The target is a DUF5753 domain-containing protein. Its binding site spans a group of strands and the neighbouring helices and loops, and mixes nonpolar, polar and charged side chains.

Target sequence: MYAYECRAVPGLLQPEGYARAVFERNLPPLAQEQIERQVCARLERQDLLASQPNTAFSFVIEQGVLERRVGGTTVAGEVIDHLLRVGQRHNIEIQLMPLQQEDHCGIEGHMYLAETPTHQWIGYTEGQRSSNLITAPNDLSVLLQRYGKLRSQALDCRATVSLLEQMRGAL

Starting binder, a 72-residue minibinder with three helices: SKRVLRQMLELADLFAEPISDPKIMRQVGQALIKAAAQVYSGEELKEMAKEIEKRANKQAQEIIEYNEALRQ

Modelled complex:
């Protein structure tokens, strides 16, 4: 599964404090009981990462997503610590897109791409009030090319760990 | 087989996380059934399609309930 995120930490990578901060800031507001339900559901869905050791996951996250420190300094630290821990798994690659990328090809926004167990691809993109499921081969070919470029433009996994550790120390 | 079905259901659950439109979540279900149809047919495909659709509709219903909670 490939995921490029430019606005938020991917839901599959959100520790509890970040997930709670996201739902607490939702507009229109959620009732407290609904916040708890949504946090629990998101954390349970993350068990899919642990249960699929033979599935390759690649995440490209804009450095700016982490610099916003959604939820405050304590939550920002929790996010970084969580990314460092999850990124140690051999089937999970986490890469940061640096703040300064002059040739950035991800201007159109986030994307999610997955290969099914029968070797067909599906893609998903979403704006604030619009969303598209992408199944046409020509459109998927374009998205896969864009993701390949994003992956190439991002810091490699080693440089990503070093930057995450630097950001953690600056909190 | 059962392994492929489990992987299809897990993929539906992974895609449910970013999706905010229940219509798109049901379309994920249909796309997975189409993908299964490339390999499976007959009774096996019918059983897989039933389970895939059930999972996608469950996820779509959770999206509907979330969206309704925003209006309260």
């Amino acid at each position: 599964m490939y995921a490029y995120e430019c606005r938020a930490v991917p839901g599959l990578l959100q520790p509890e404090g970040y997930a709670r901060a996201v739902f607490e800031r939702n507009l229109p507001p959620l009732a407290q009981e609904q916040i708890e339900r949504q946090v629990c559901a998101r954390l349970e869905r993350q068990d899919l990462l642990a249960s699929q050791p033979n599935t390759a996951f690649s995440f490209v996250i804009e450095q700016g997503v982490l610099e916003r420190r959604v939820g405050g300094t304590t939550v920002a630290g929790e996010v970084i610590d969580h990314l460092l821990r999850v990124g140690q798994r051999h089937n999970i690659e986490i890469q940061l897109m640096p703040l300064q990328q002059e040739d950035h090809c991800g201007i159109e926004g986030h994307m999610y791409l997955a290969e099914t167990p029968t070797h067909q691809w599906i893609g998903y993109t979403e704006g604030q009030r619009s969303s598209n499921l992408i199944t046409a081969p020509n459109d998927l070919s374009v998205l896969l090319q864009r993701y390949g470029k994003l992956r190439s433009q991002a810091l490699d996994c080693r440089a990503t760990v070093s930057l995450l550790e630097q950001m953690r120390g600056a909190l | 087989s059962k392994r492929v079905l489990r992987q299809m259901l897990e993929l539906a659950d992974l895609f449910a996380e970013p999706i905010s439109d229940p219509k798109i979540m049901r379309q994920v279900g249909q796309a997975l059934i189409k993908a299964a149809a490339q390999v499976y047919s007959g009774e096996e495909l019918k059983e897989m399609a039933k389970e895939i659709e059930k999972r996608a509709n469950k996820q779509a219903q959770e999206i509907i309930e979330y969206n309704e909670a925003l209006r309260q």

Binder helix 1 runs from target Pro117 to Arg42 and Arg45, helix 2 lies against target Gln120, Tyr124 and Leu133, and helix 3 reaches target Phe23 and Leu30. All structures and effects on binding are computed, not measured, and may be mistaken. Each design modifies the current lead, initially the starting binder.

## Design 1: A16I/I24V/V39I

Binder Ala16 grazes target Arg45, Ile24 rests on target Tyr124 and Ser131, and Val39 meets target Thr118. With the three replacements, predicted affinity is essentially unchanged, and none is kept. Ile16 packs against Arg45, Val24 loses Ser131 and Ile39 retains Thr118, so small gains and losses may cancel.

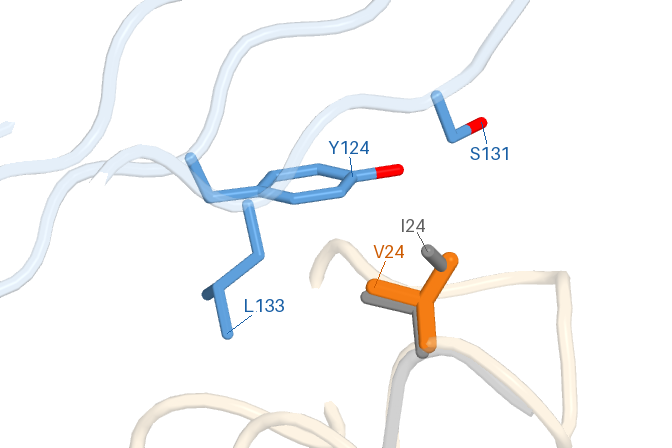
I24V, with the old side chain gray, the new one orange, and target Tyr124, Ser131 and Leu133 blue. The close-ups each come from a single predicted structure, whose polar contacts are dashed; a bond that most other predictions lack is treated as absent in the text.

## Design 2: Q59K

Gln59, in binder helix 3, only brushes target Arg45. Lysine gives far lower predicted affinity and is dropped. The binder cannot be placed reliably, although repulsion between lysine and Arg45 is a plausible cause.

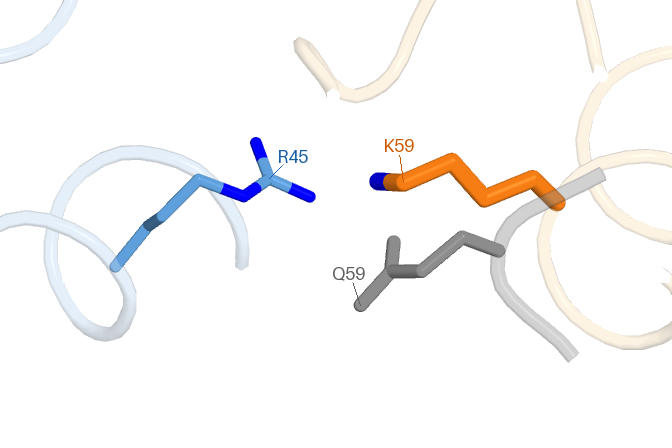
Q59K, overlaid on the earlier pose, near target Arg45.

## Design 3: E17R/Y40E/E65Q

Glu17, in binder helix 1, forms a salt bridge with target Arg42 and contacts Gly11 and Arg45. Binder Tyr40 and Glu65 skim target Thr118 and Gln34, respectively. Predicted affinity is far lower, so the current lead stands. No dependable pose emerges. Reversing a charge beside target arginines is a likely culprit, but the replacements are not tested separately.

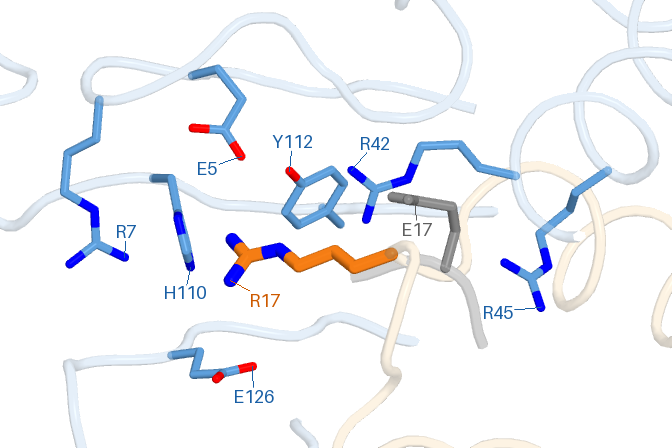
E17R, overlaid on the earlier pose, among target residues including Arg7, Arg42 and Arg45.

## Design 4: L14Y

Leu14, in binder helix 1, sits in a nonpolar patch of target Met1, Leu12, Leu48 and Phe57. Tyrosine leaves predicted affinity about level and is not adopted. It trades Phe57 for target Tyr112 and Ala114 and hydrogen-bonds to the target's Tyr2 backbone. Contacts lost by binder Met8 and Ile24 may offset these gains.

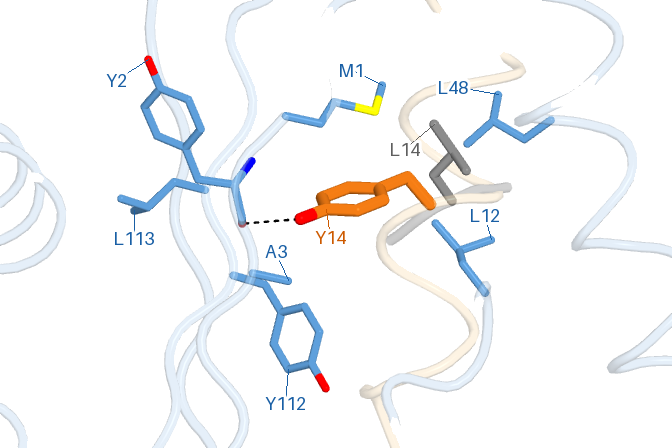
L14Y beside target Met1, Tyr2, Leu12, Leu48 and Tyr112.

## Design 5: E62Q

In binder helix 3, Glu62 makes only marginal contact with target Arg45. Predicted affinity is far higher with glutamine, and this design becomes the current lead. Binder Gln62 and Gln59 both now hydrogen-bond to Arg45, while binder Phe15 gains target Leu113 and Gly123. Glutamate might seem the natural partner for arginine, but it forms no salt bridge here, and the neutral amide apparently supports a better hydrogen-bond arrangement.

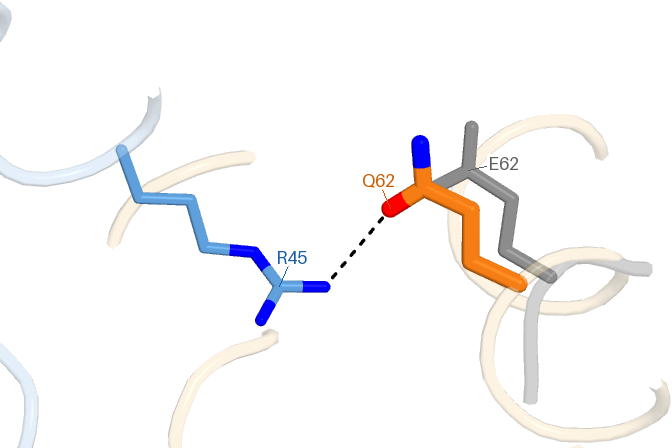
E62Q beside target Arg45.

## Design 6: E10W

Glu10, in binder helix 1, lies against target Gln52 and hydrogen-bonds to it. The replacement yields higher predicted affinity and joins E62Q in the current lead. Trp10 covers target Leu48, Gln52 and Phe57, with hydrogen bonds to Ser51 and the Leu48 backbone. A broad ring bearing a donor probably suits this partly nonpolar surface. Binder Ala31 and Leu32 also gain target Ile122, although Leu14 and Phe15 give up some packing.

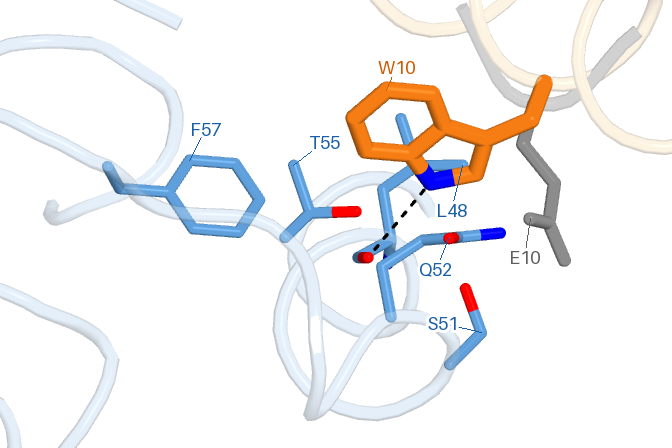
E10W beside target Leu48, Ser51, Gln52 and Phe57.

## Design 7: Y66F

Tyr66, in binder helix 3, contacts target Phe23, Leu30 and Gln38. Removing its hydroxyl makes little difference to predicted affinity, and the current lead keeps tyrosine. Phe66 still meets Leu30 and Gln38, suggesting that the hydroxyl is dispensable.

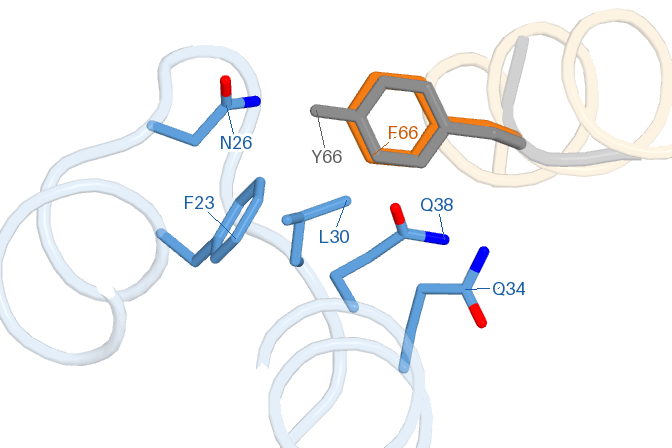
Y66F near target Phe23, Asn26, Leu30 and Gln38.

## Design 8: E17N

In the current lead, Glu17 touches target Gly11 and forms salt bridges with Arg42 and Arg45. With asparagine, predicted affinity is far lower, so glutamate stays. Asn17 keeps only Gly11. Losing the charge pairing is the likely cause, and new hydrogen bonds from binder Pro18 and Ser20 do not appear to compensate.

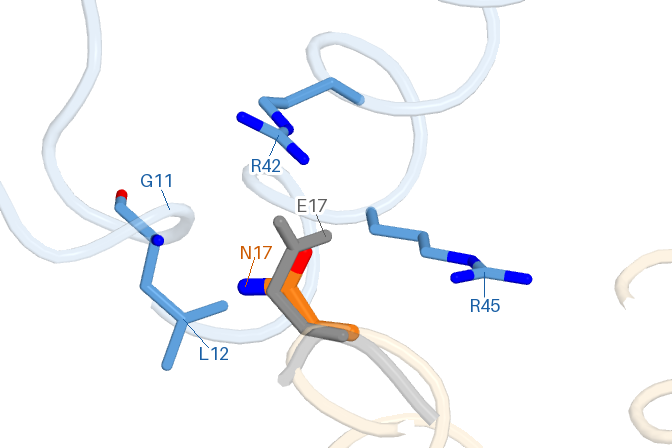
E17N beside target Gly11, Leu12, Arg42 and Arg45.

## Design 9: M8T/V28F/L70Y

Binder Met8 lies across target Thr116, Pro117 and Thr118, Val28 meets target Leu133, and Leu70 meets target Leu30. Predicted affinity holds steady, and the set is left behind. The shorter Thr8 scarcely reaches Pro117, Phe28 adds target Ile122, and Tyr70 moves to target Pro28 and Asn26, hydrogen-bonding to the latter. The larger rings may make up for the lost methionine packing.

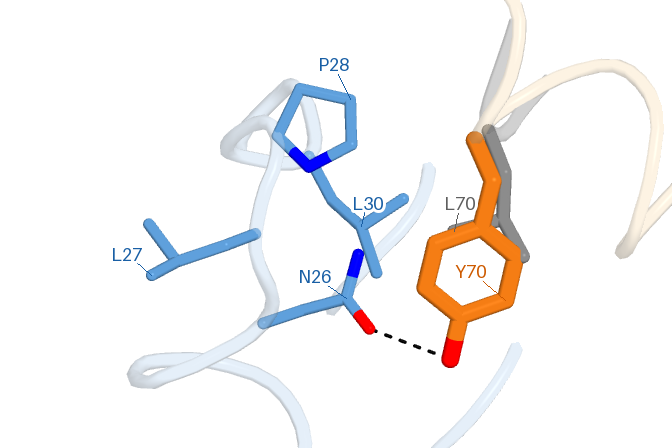
L70Y near target Asn26, Leu27, Pro28 and Leu30.

## Design 10: A16R

Ala16, in binder helix 1, sits at the fringe of target Arg45. Predicted affinity is similar with arginine, which is not retained. Arg16 lies against Arg45, bringing like charges together, and binder Gln59 loses its hydrogen bond there. Added packing may balance these costs.

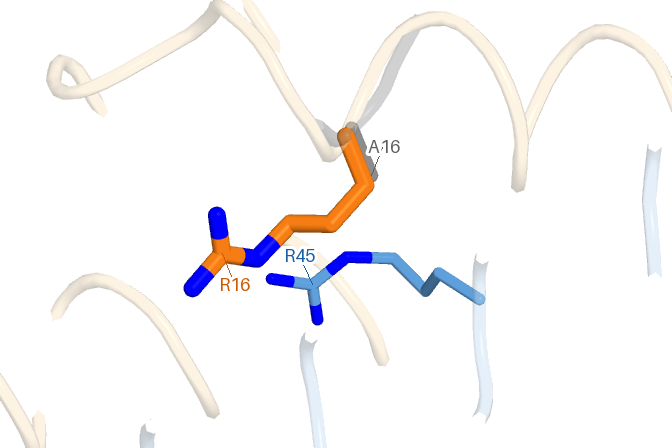
A16R beside target Arg45.

## Design 11: W10Y

Binder Trp10 covers target Leu48, Gln52 and Phe57 and hydrogen-bonds to Ser51 and the Leu48 backbone. Tyrosine gives comparable predicted affinity, so tryptophan remains. Tyr10 keeps the backbone bond and contacts target Leu48, Gln52 and Thr55, suggesting that either polar aromatic can serve.

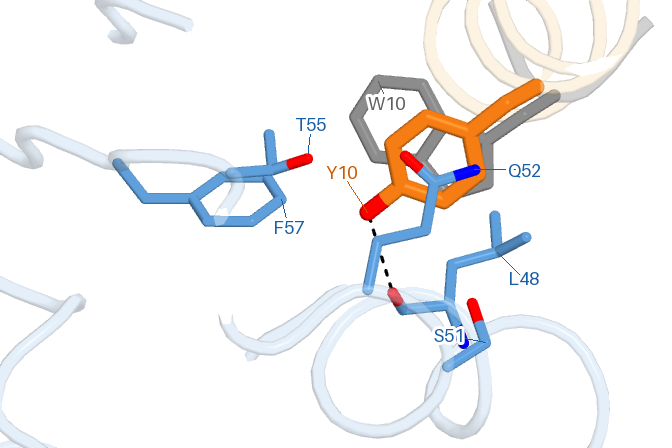
W10Y beside target Leu48, Ser51, Gln52, Thr55 and Phe57.

## Design 12: W10F/P22D/Y66K

Binder Trp10 occupies the surface around target Leu48, Pro22 in helix 2 has no lasting partner, and Tyr66 contacts target Phe23, Leu30 and Gln38. This combination has far lower predicted affinity and is discarded. The binder shifts, Phe10 packs without hydrogen bonds, and neither Asp22 nor Lys66 holds a contact. Losing the ring at 66 or the donor at 10 could be responsible, as could the added charges.

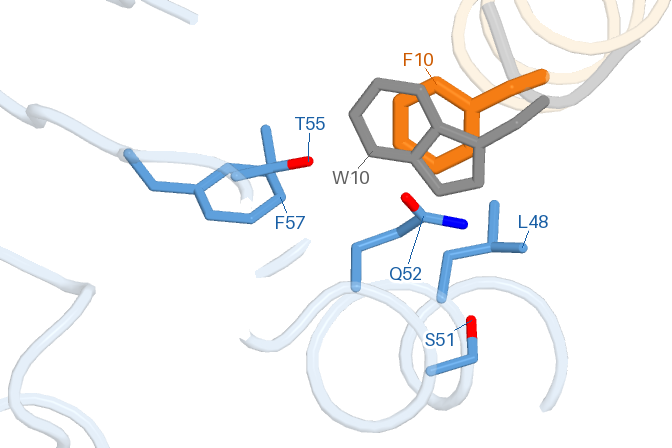
W10F beside target Leu48, Ser51, Gln52 and Phe57.

## Design 13: S20Y

Ser20, in the loop after binder helix 1, lightly touches target Tyr124 and Glu126. Predicted affinity hardly moves, and serine stays. Tyr20 hydrogen-bonds to target Arg42, perhaps gaining little over the bonds both could make with water.

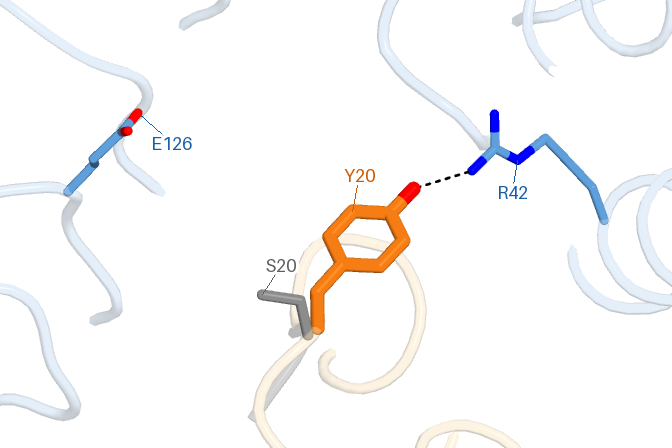
S20Y near target Arg42 and Glu126.

## Design 14: L14F/S20N/Y66F

Binder Leu14 contacts target Met1, Leu12 and Leu48, Ser20 brushes target Tyr124 and Glu126, and Tyr66 rests on target Phe23, Leu30 and Gln38. Predicted affinity is higher, and all three replacements enter the current lead. Phe14 exchanges Leu48 for target Tyr112 and Ala114, Asn20 has no persistent partner, and Phe66 preserves the earlier packing. Binder Trp10 loses target Phe57 and its Leu48 backbone bond. Since Y66F alone is neutral, a better fit by Phe14 is plausible, but S20N or a combined effect cannot be excluded.

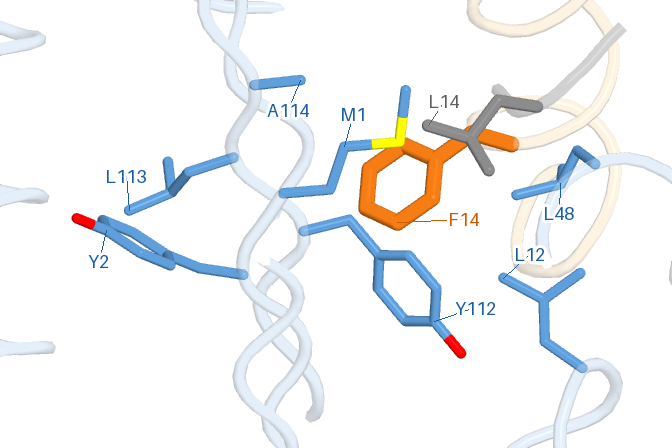
L14F beside target Met1, Leu12, Leu48, Tyr112 and Ala114.

## Design 15: F14Q/Q62K/F66K

Binder Phe14 lies among target Met1, Leu12, Tyr112 and Ala114, Gln62 hydrogen-bonds to target Arg45, and Phe66 meets target Phe23, Leu30 and Gln38. The result is far lower predicted affinity, leaving the current lead in place. The pose is too uncertain to interpret. Removing nonpolar rings and putting a positive charge near Arg45 could each contribute.

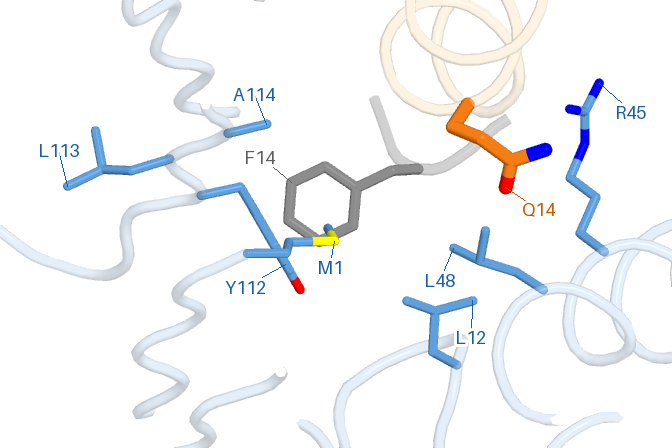
F14Q near target Met1, Leu12, Tyr112 and Ala114.

## Design 16: E17N/I19L/A31H

Binder Glu17 pairs with target Arg42 and Arg45, Ile19 rests on target Tyr124, and Ala31 just reaches target Ile122 and Thr135. Predicted affinity comes out far lower, and none of the replacements is kept. Asn17 hydrogen-bonds to Arg45 but cannot form salt bridges, Leu19 retains Tyr124, and His31 meets Thr135. Given design 8, E17N is probably enough to explain the loss.

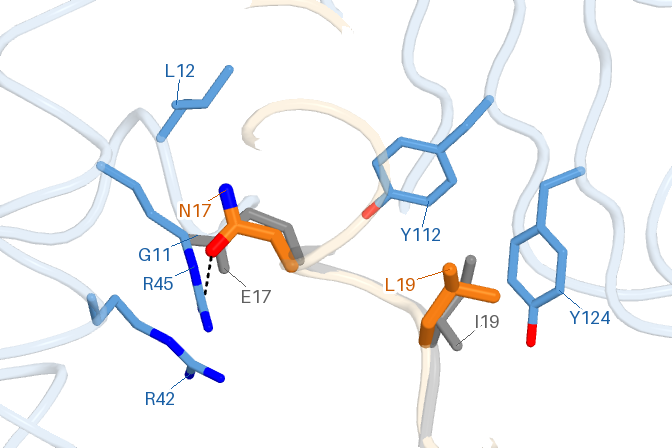
E17N and I19L near target Arg42, Arg45, Tyr112 and Tyr124.

## The resulting binder

Design 14 is the best overall. It carries E10W/L14F/S20N/E62Q/Y66F, has a confidently modelled interface, and shows far higher predicted affinity than the starting binder.

Final sequence: SKRVLRQMLWLADFFAEPINDPKIMRQVGQALIKAAAQVYSGEELKEMAKEIEKRANKQAQQIIEFNEALRQ

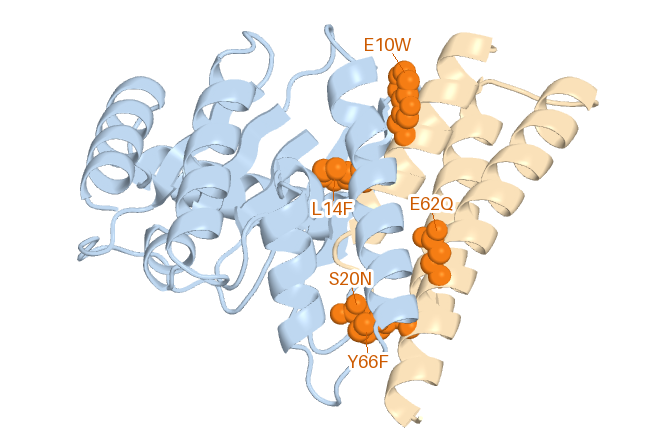
The final complex, with the target pale blue, the binder pale orange and side chains that differ from the start as orange spheres.

## What the target wants

Around target Arg42 and Arg45, the predictions favor a salt-bridging glutamate at binder position 17 and hydrogen-bonding glutamines at 59 and 62. They also favor an aromatic side chain at binder position 10, with tryptophan and tyrosine about equal. The best design sets Phe14 against target Met1, Leu12, Tyr112 and Ala114, while either phenylalanine or tyrosine serves at 66. Binder Phe15 and Pro18 cover target Tyr112 and Tyr124, but their importance is untested.

The predictions argue most clearly against removing the negative charge at binder position 17 or placing lysine at 59. Lysine at 62 or 66 and glutamine at 14 are also suspect, though they appear only in combinations. Extra contacts from positions 16 and 20 bring no evident predicted gain.